# A nanobody against an HPt domain-containing protein

Our target is an HPt domain-containing protein from Cytophagales: MYQLISPQTIIQYFGDDDEEMLREMIQIIIDTNLHDLKQLKQYYDNEEYAVIKKKCHKAKPSMSYVGAMKTRKLLEEIEGNLENSFDTYQELLRQIDIIEQELKNFLKSI

The starting nanobody, numbered sequentially along its chain: QVQLVESGGGLVQAEGSLRLSCLVSGDTFDGFIFGWYRQAPGKQREFVARIFMDFLTNYADSVRGRFTISKDNSKKTLYLQMGSLQPEDTAVYYCRLIDGDDYWGQGTQVTVSS

A model of the two together, with the target as the first chain:
Amino acid sequence: MYQLISPQTIIQYFGDDDEEMLREMIQIIIDTNLHDLKQLKQYYDNEEYAVIKKKCHKAKPSMSYVGAMKTRKLLEEIEGNLENSFDTYQELLRQIDIIEQELKNFLKSI
Amino acid sequence: QVQLVESGGGLVQAEGSLRLSCLVSGDTFDGFIFGWYRQAPGKQREFVARIFMDFLTNYADSVRGRFTISKDNSKKTLYLQMGSLQPEDTAVYYCRLIDGDDYWGQGTQVTVSS
Repeated sequence: MYQLISPQTIIQYFGDDDEEMLREMIQIIIDTNLHDLKQLKQYYDNEEYAVIKKKCHKAKPSMSYVGAMKTRKLLEEIEGNLENSFDTYQELLRQIDIIEQELKNFLKSI
Repeated sequence: QVQLVESGGGLVQAEGSLRLSCLVSGDTFDGFIFGWYRQAPGKQREFVARIFMDFLTNYADSVRGRFTISKDNSKKTLYLQMGSLQPEDTAVYYCRLIDGDDYWGQGTQVTVSS
């Protein structure tokens, strides 16, 4: 049922933790990395590429931890060509909306 | 290219303390899952401690309250402060970094004598 995240990967990385800790780590990813990525348009508008780079960079490991390797690839593309990355960012937005919903569904399933 | 090098192991008496270090060479040091694992002779490698995003820590029940994991981002170094050491803590201790790939150090021996 999951298109972008991998429950198997999440359990591989977080399976040493109890359920409460797993929930907290997933919620932190949602509230920080995903939230920040949704708010980058203003930085594109103001050509503040250093902020965009920092936010994308900080989100890359979290995408790996939840198995969202396609989305990690988009973050790498944005970091590699910041000034020409707005179209890639729009695709990133579509994917992080899906990832957030999938993570919430995963949290309900456990 | 990421390399992890542990140090700080050695021989210590029961109830003693040691501080292990793991120097990380390579890319950035923030936003990763870092951990310590250990392997006693004849046993499987087991989880000891993990730090997530510089602050969220977790510990195996056997070490909770005695061991503390921490990071110094300016030195790119992960630490394990081990207190109240017991003979059953004797093992090779490994540093681990996870970022889509799984990186392990070579390990450092900790031996706790009674």

Every structure and outcome here is a model prediction, and experiments might tell a different story.

## CDR2 and the target's D17 to M25 stretch

We begin with R50I in the binder's CDR2, where the arginine forms a salt bridge with target D17 and rests against M25. Computed binding goes down, so the starting design remains our baseline. The variant has no reliable pose, though isoleucine clearly cannot supply arginine's charge or reach.

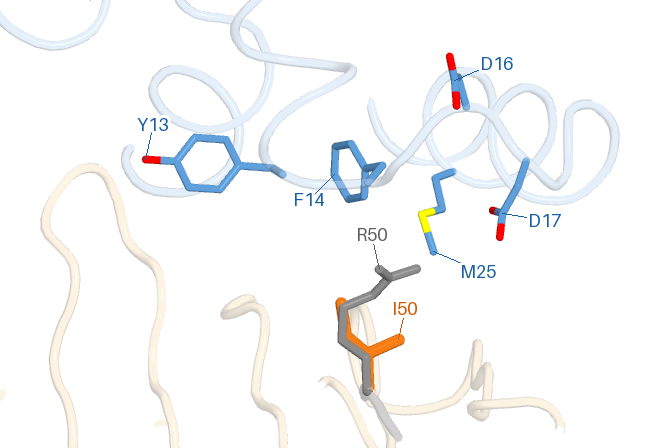
R50I near target F14, D17 and M25, with the old side chain gray, the new one orange and target residues blue. Dashes in these pictures mark polar contacts in a single prediction; a bond that most other predictions lack is treated as absent in the text.

Next comes L56Q, at a leucine lying against target M21, E24 and M25. This ranks worse, and we keep the leucine. The model cannot place the complex with confidence; a polar amide is plausibly a poor partner for the methionines.

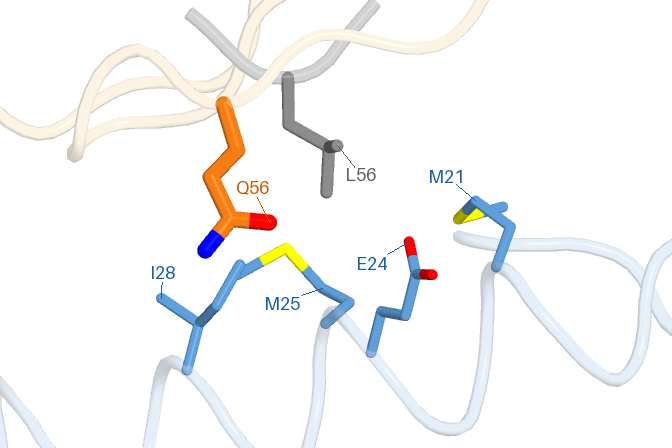
L56Q with target M21, E24, M25 and I28.

Now take R50Y+I98T. Besides the arginine's link to target D17, this involves a CDR3 isoleucine that touches target Y13 and Y65 and makes a backbone hydrogen bond to Y65. Predicted binding is weaker, and the baseline stands. Again the pose is uncertain. Losing the arginine could be enough, but we cannot separate the swaps.

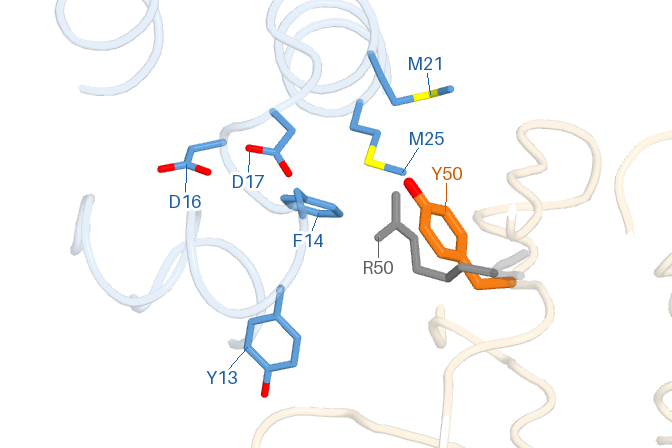
R50Y with target Y13, F14, D17 and M25.

In T28E+N58S, the CDR1 threonine has no lasting target contact, while the CDR2 asparagine touches target D17 and M21 and hydrogen-bonds to D17. The ranking is essentially unchanged, and neither swap is kept. Binder E28 reaches target H57, and the serine preserves the hydrogen bond and the M21 contact, so it may be doing much the same job.

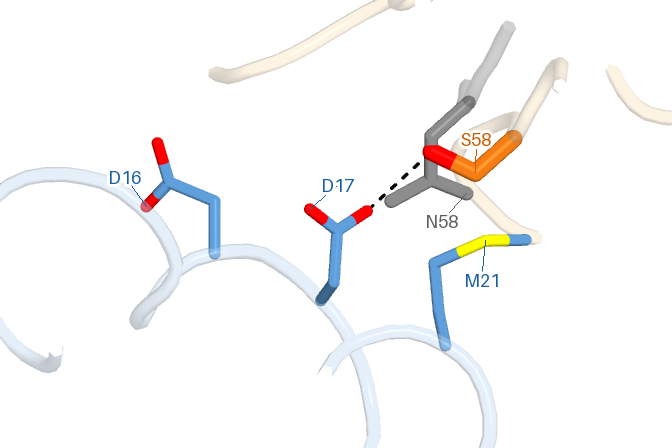
N58S with target D16, D17 and M21.

## The loops facing target P61, I28 and Y65

T28A+F32I changes that same threonine along with a CDR1 phenylalanine resting on target P61. The modelled interaction gets weaker, so we set the pair aside. With no dependable pose, we can only suspect that isoleucine, which branches close to the backbone, fits poorly here.

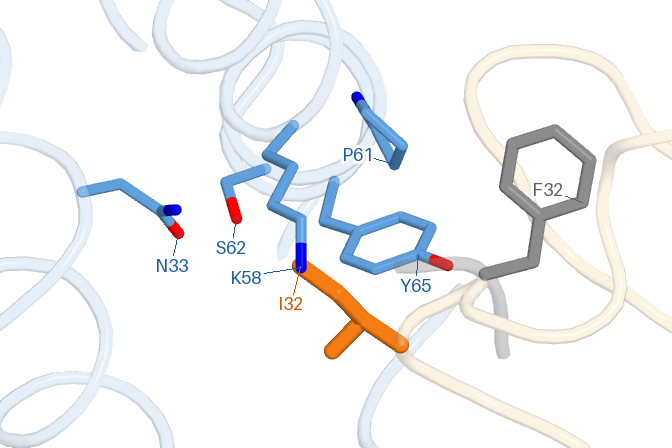
F32I with target K58, P61 and Y65.

M53G removes a CDR2 side chain that leans on target I28. The swap is expected to hurt, and methionine stays. No convincing complex emerges. Glycine offers no hydrophobic side chain and can loosen a loop, and either could matter.

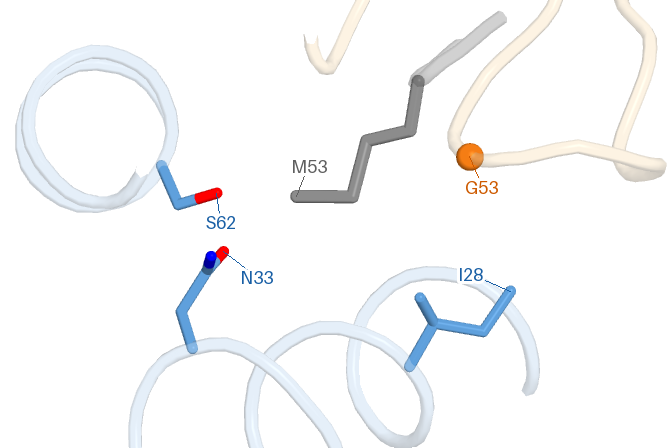
M53G with target I28, N33 and S62.

With F32L+I98Q, we revisit the phenylalanine on target P61 and the isoleucine against Y13 and Y65. Computed binding goes up, and this becomes the baseline. Leucine still covers P61. Glutamine keeps the Y13 contact and the backbone bond to Y65, though it no longer packs against that tyrosine. Elsewhere, framework Y37 loses its hydrogen bond to target D16. These contacts do not explain the gain, and neither swap can claim it alone.

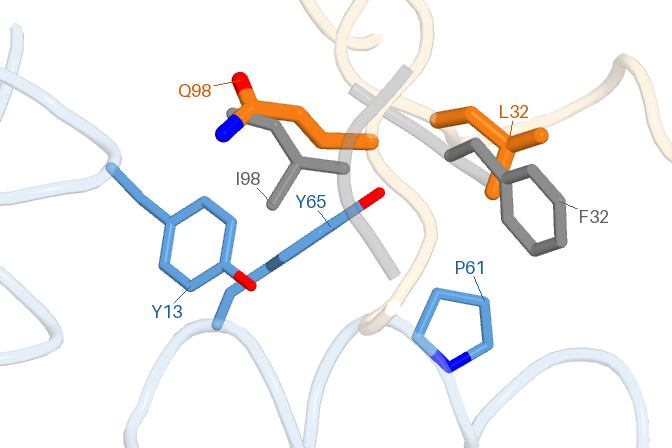
F32L+I98Q with target Y13, P61 and Y65.

Back in CDR2, consider F52L+F55W. In this baseline, F52 touches target M25 and Y65, and F55 touches I28. Predicted binding stays about level, so both phenylalanines remain. L52 meets target F14, M21 and M25, and W55 stays on I28. Binder M53 picks up M25 while L56 lets go of I28. It looks like an even exchange of hydrophobic contacts.

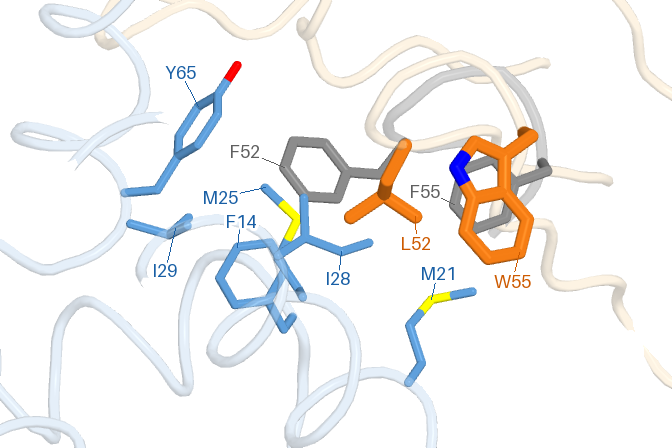
F52L+F55W with target F14, M21, M25, I28 and Y65.

L32I+Q98W replaces the leucine on target P61 and the glutamine that touches Y13 and bonds through the backbone to Y65. It ranks far worse and is dropped. Isoleucine still meets P61, and tryptophan touches both tyrosines, but the backbone hydrogen bond disappears. Perhaps the bulky ring displaces the loop, although I32 has now appeared in another losing pair.

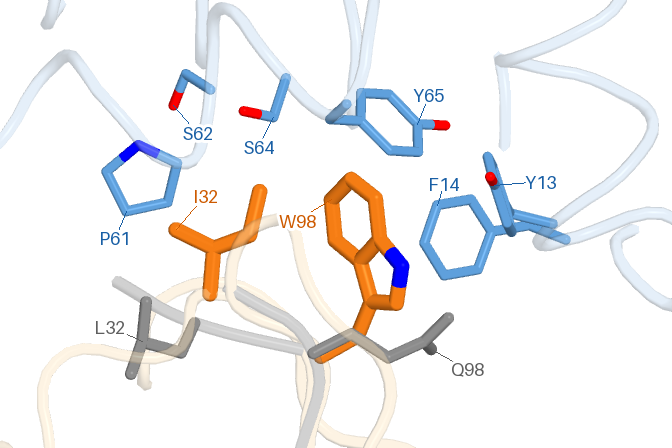
L32I+Q98W with target Y13, P61 and Y65.

## Around target R72

In F55L+G100Y, the phenylalanine sits on target I28, while the CDR3 glycine only grazes Y13, S64, Y65 and R72. Computed binding falls, leaving the baseline in place. Leucine holds on to I28, binder F52 joins it there, and the tyrosine reaches target K60, P61 and R72. But binder Q98 loses Y13, so filling the space beside the glycine may shift CDR3.

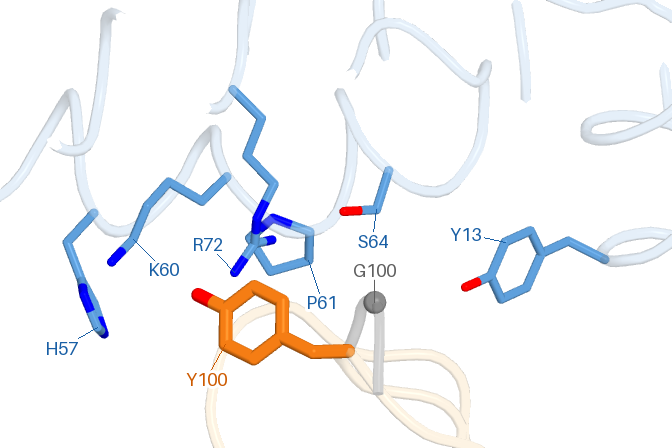
G100Y with target K60, P61 and R72.

Then we have R50G+D99N. By now the arginine merely brushes target Y13 and F14, while the aspartate touches P61 and makes a backbone hydrogen bond to R72. Predicted binding is much weaker, and both originals stay. The pose is unreliable. Removing an acid near R72 could contribute, but notice that replacing R50 coincides with trouble even without its salt bridge. It may also support the binder's own loops.

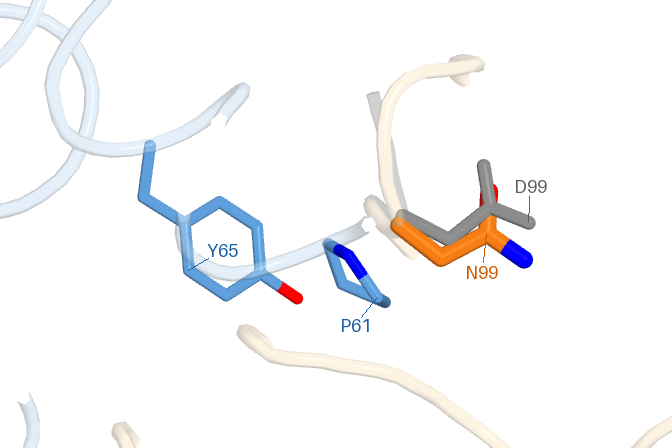
D99N near target P61 and Y65, with the variant laid onto the earlier design's pose.

## CDR1 and CDR2 at the target's charged edges

G31D changes a CDR1 glycine that hardly touches target Y65. The design ranks better, and we carry it forward as the baseline. The aspartate forms a salt bridge with target K58. Because this swap stands alone, the gain belongs to it, most likely through that charge pair.

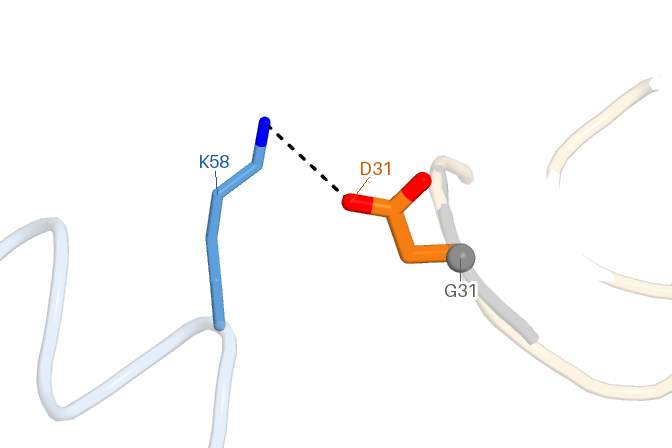
G31D with target K58.

D31P+I33L alters that aspartate and an isoleucine that nestles against target Y13, F14 and Y65, with a backbone hydrogen bond to Y65. The modelled interaction weakens, and we discard the pair. Leucine reproduces the isoleucine's contacts, but proline makes no steady contact. Binder L56 gains target M21, while binder T28 loses a hydrogen bond to H57. The missing salt bridge is the simplest suspect.

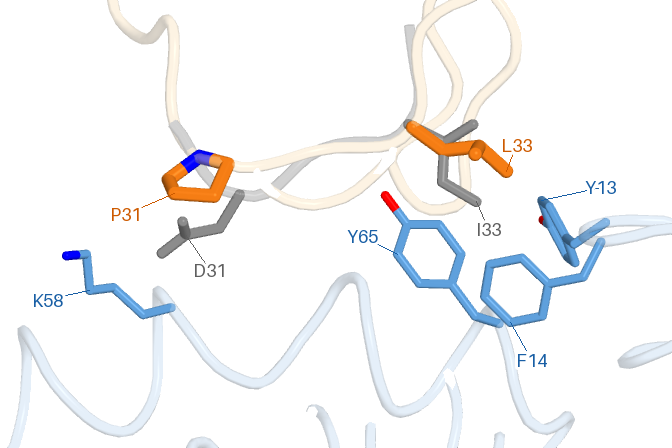
D31P+I33L with target Y13, F14, K58 and Y65.

Now for L56F+N58K in CDR2. At this point the leucine touches target E24, M25 and I28, and the asparagine touches M21. Computed binding rises sharply, giving us a new baseline. Phenylalanine spans M21, E24, M25 and I28, and the binder's new K58 forms a salt bridge with target D17. Broader hydrophobic cover and a matched charge probably outweigh the contacts lost between binder T28 and target H57, and between binder F55 and target I28. We cannot divide the credit.

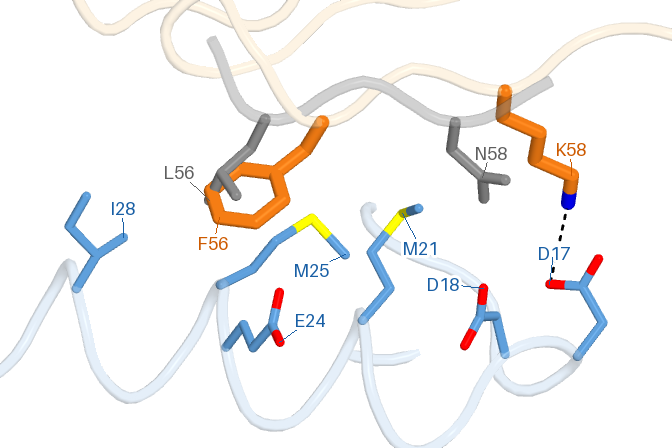
L56F+N58K with target D17, M21, E24, M25 and I28.

D31F+G100K replaces the aspartate paired with target K58 and the glycine skimming the surface near R72. It ranks much worse, so neither swap stays. F31 touches target N33, and K100 touches M69 and R72. Binder D99 trades its backbone bond to R72 for a salt bridge and gains a backbone bond to Y13, while F52 loses target I29. Giving up the charge pair at position 31 and putting lysine beside an arginine could both be costly.

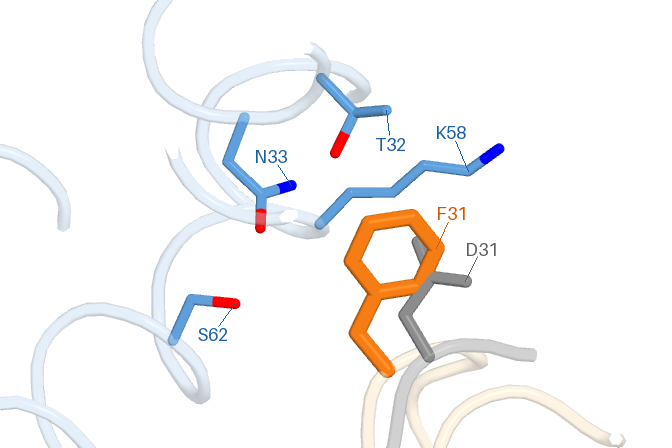
D31F with target T32, N33 and K58.

With D31N+I33F, we again change the partner of target K58 and the isoleucine against Y13, F14 and Y65. Predicted binding weakens, and the baseline holds. F33 retains the aromatic contacts and backbone bond, though binder F52 slips off target I29. N31 only grazes target N33, P61 and Y65. Asparagine is shaped like aspartate but neutral, which suggests that charge matters here.

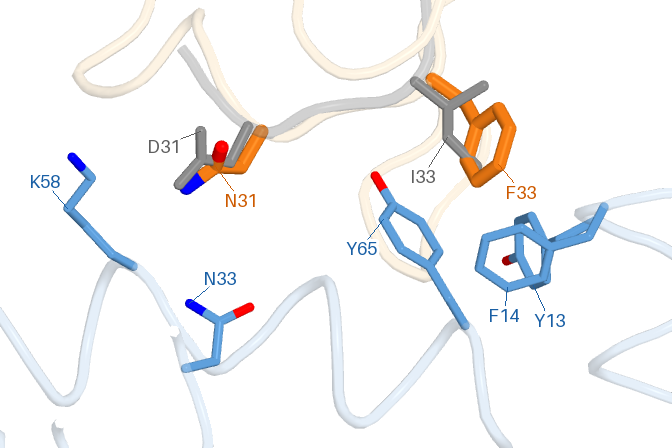
D31N+I33F with target Y13, F14, K58 and Y65.

I33M+F56V takes that same isoleucine together with the phenylalanine covering target M21, E24, M25 and I28. Computed binding drops steeply, and we keep the baseline. Methionine preserves the isoleucine's contacts, but valine falls short of I28, and binder R50 loses a hydrogen bond to the backbone of target F14. Valine may be too small for this patch, though the methionine could share the blame.

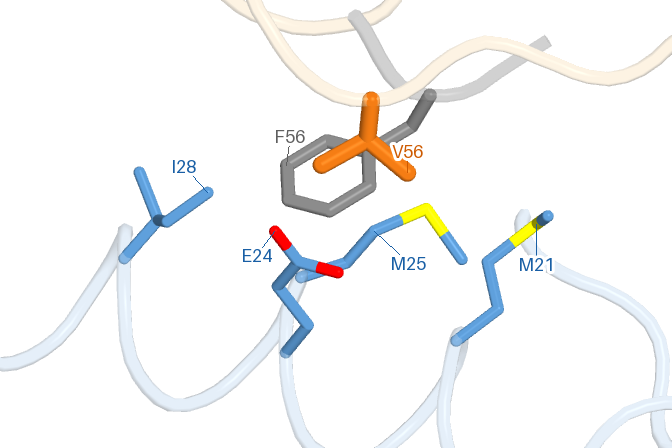
F56V with target M21, E24, M25 and I28.

## The whole interface

The best design carries G31D+F32L+L56F+N58K+I98Q. It ranks far better than the start, and its interface is predicted with confidence.

Its sequence is: QVQLVESGGGLVQAEGSLRLSCLVSGDTFDDLIFGWYRQAPGKQREFVARIFMDFFTKYADSVRGRFTISKDNSKKTLYLQMGSLQPEDTAVYYCRLQDGDDYWGQGTQVTVSS

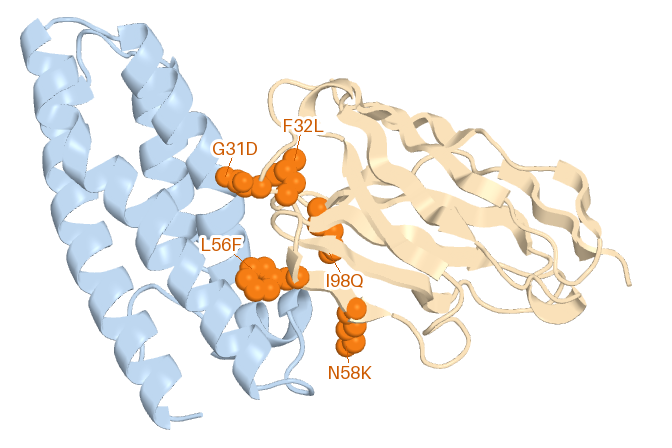
The final complex, with the target pale blue, the binder pale orange and side chains that differ from the start as orange spheres.

So what does this target want? The predictions favor hydrophobic cover over its helices. Binder I33 meets target Y13, F14 and Y65, and L32 sits on P61. In CDR2, F52 contacts target F14, M25, I29 and Y65, M53 rests on I28, and a large nonpolar side chain, F56, spreads from M21 to I28.

Around that core, they favor complementary charges: an acid at binder position 31 for target K58, and a base at binder position 58 for target D17. They also favor keeping the binder's hydrogen bonds, from R50 to the backbone of target F14, and the backbone bonds linking I33 and Q98 to Y65 and D99 to R72.

The clearest things to avoid in the binder are isoleucine at 50, glycine at 53 and glutamine at 56, each predicted to hurt alone. Paired swaps also caution against neutral residues at 31, isoleucine at 32, valine at 56, tryptophan at 98 and long or bulky side chains at 100. In these models, touching more of the target does not by itself make a better design.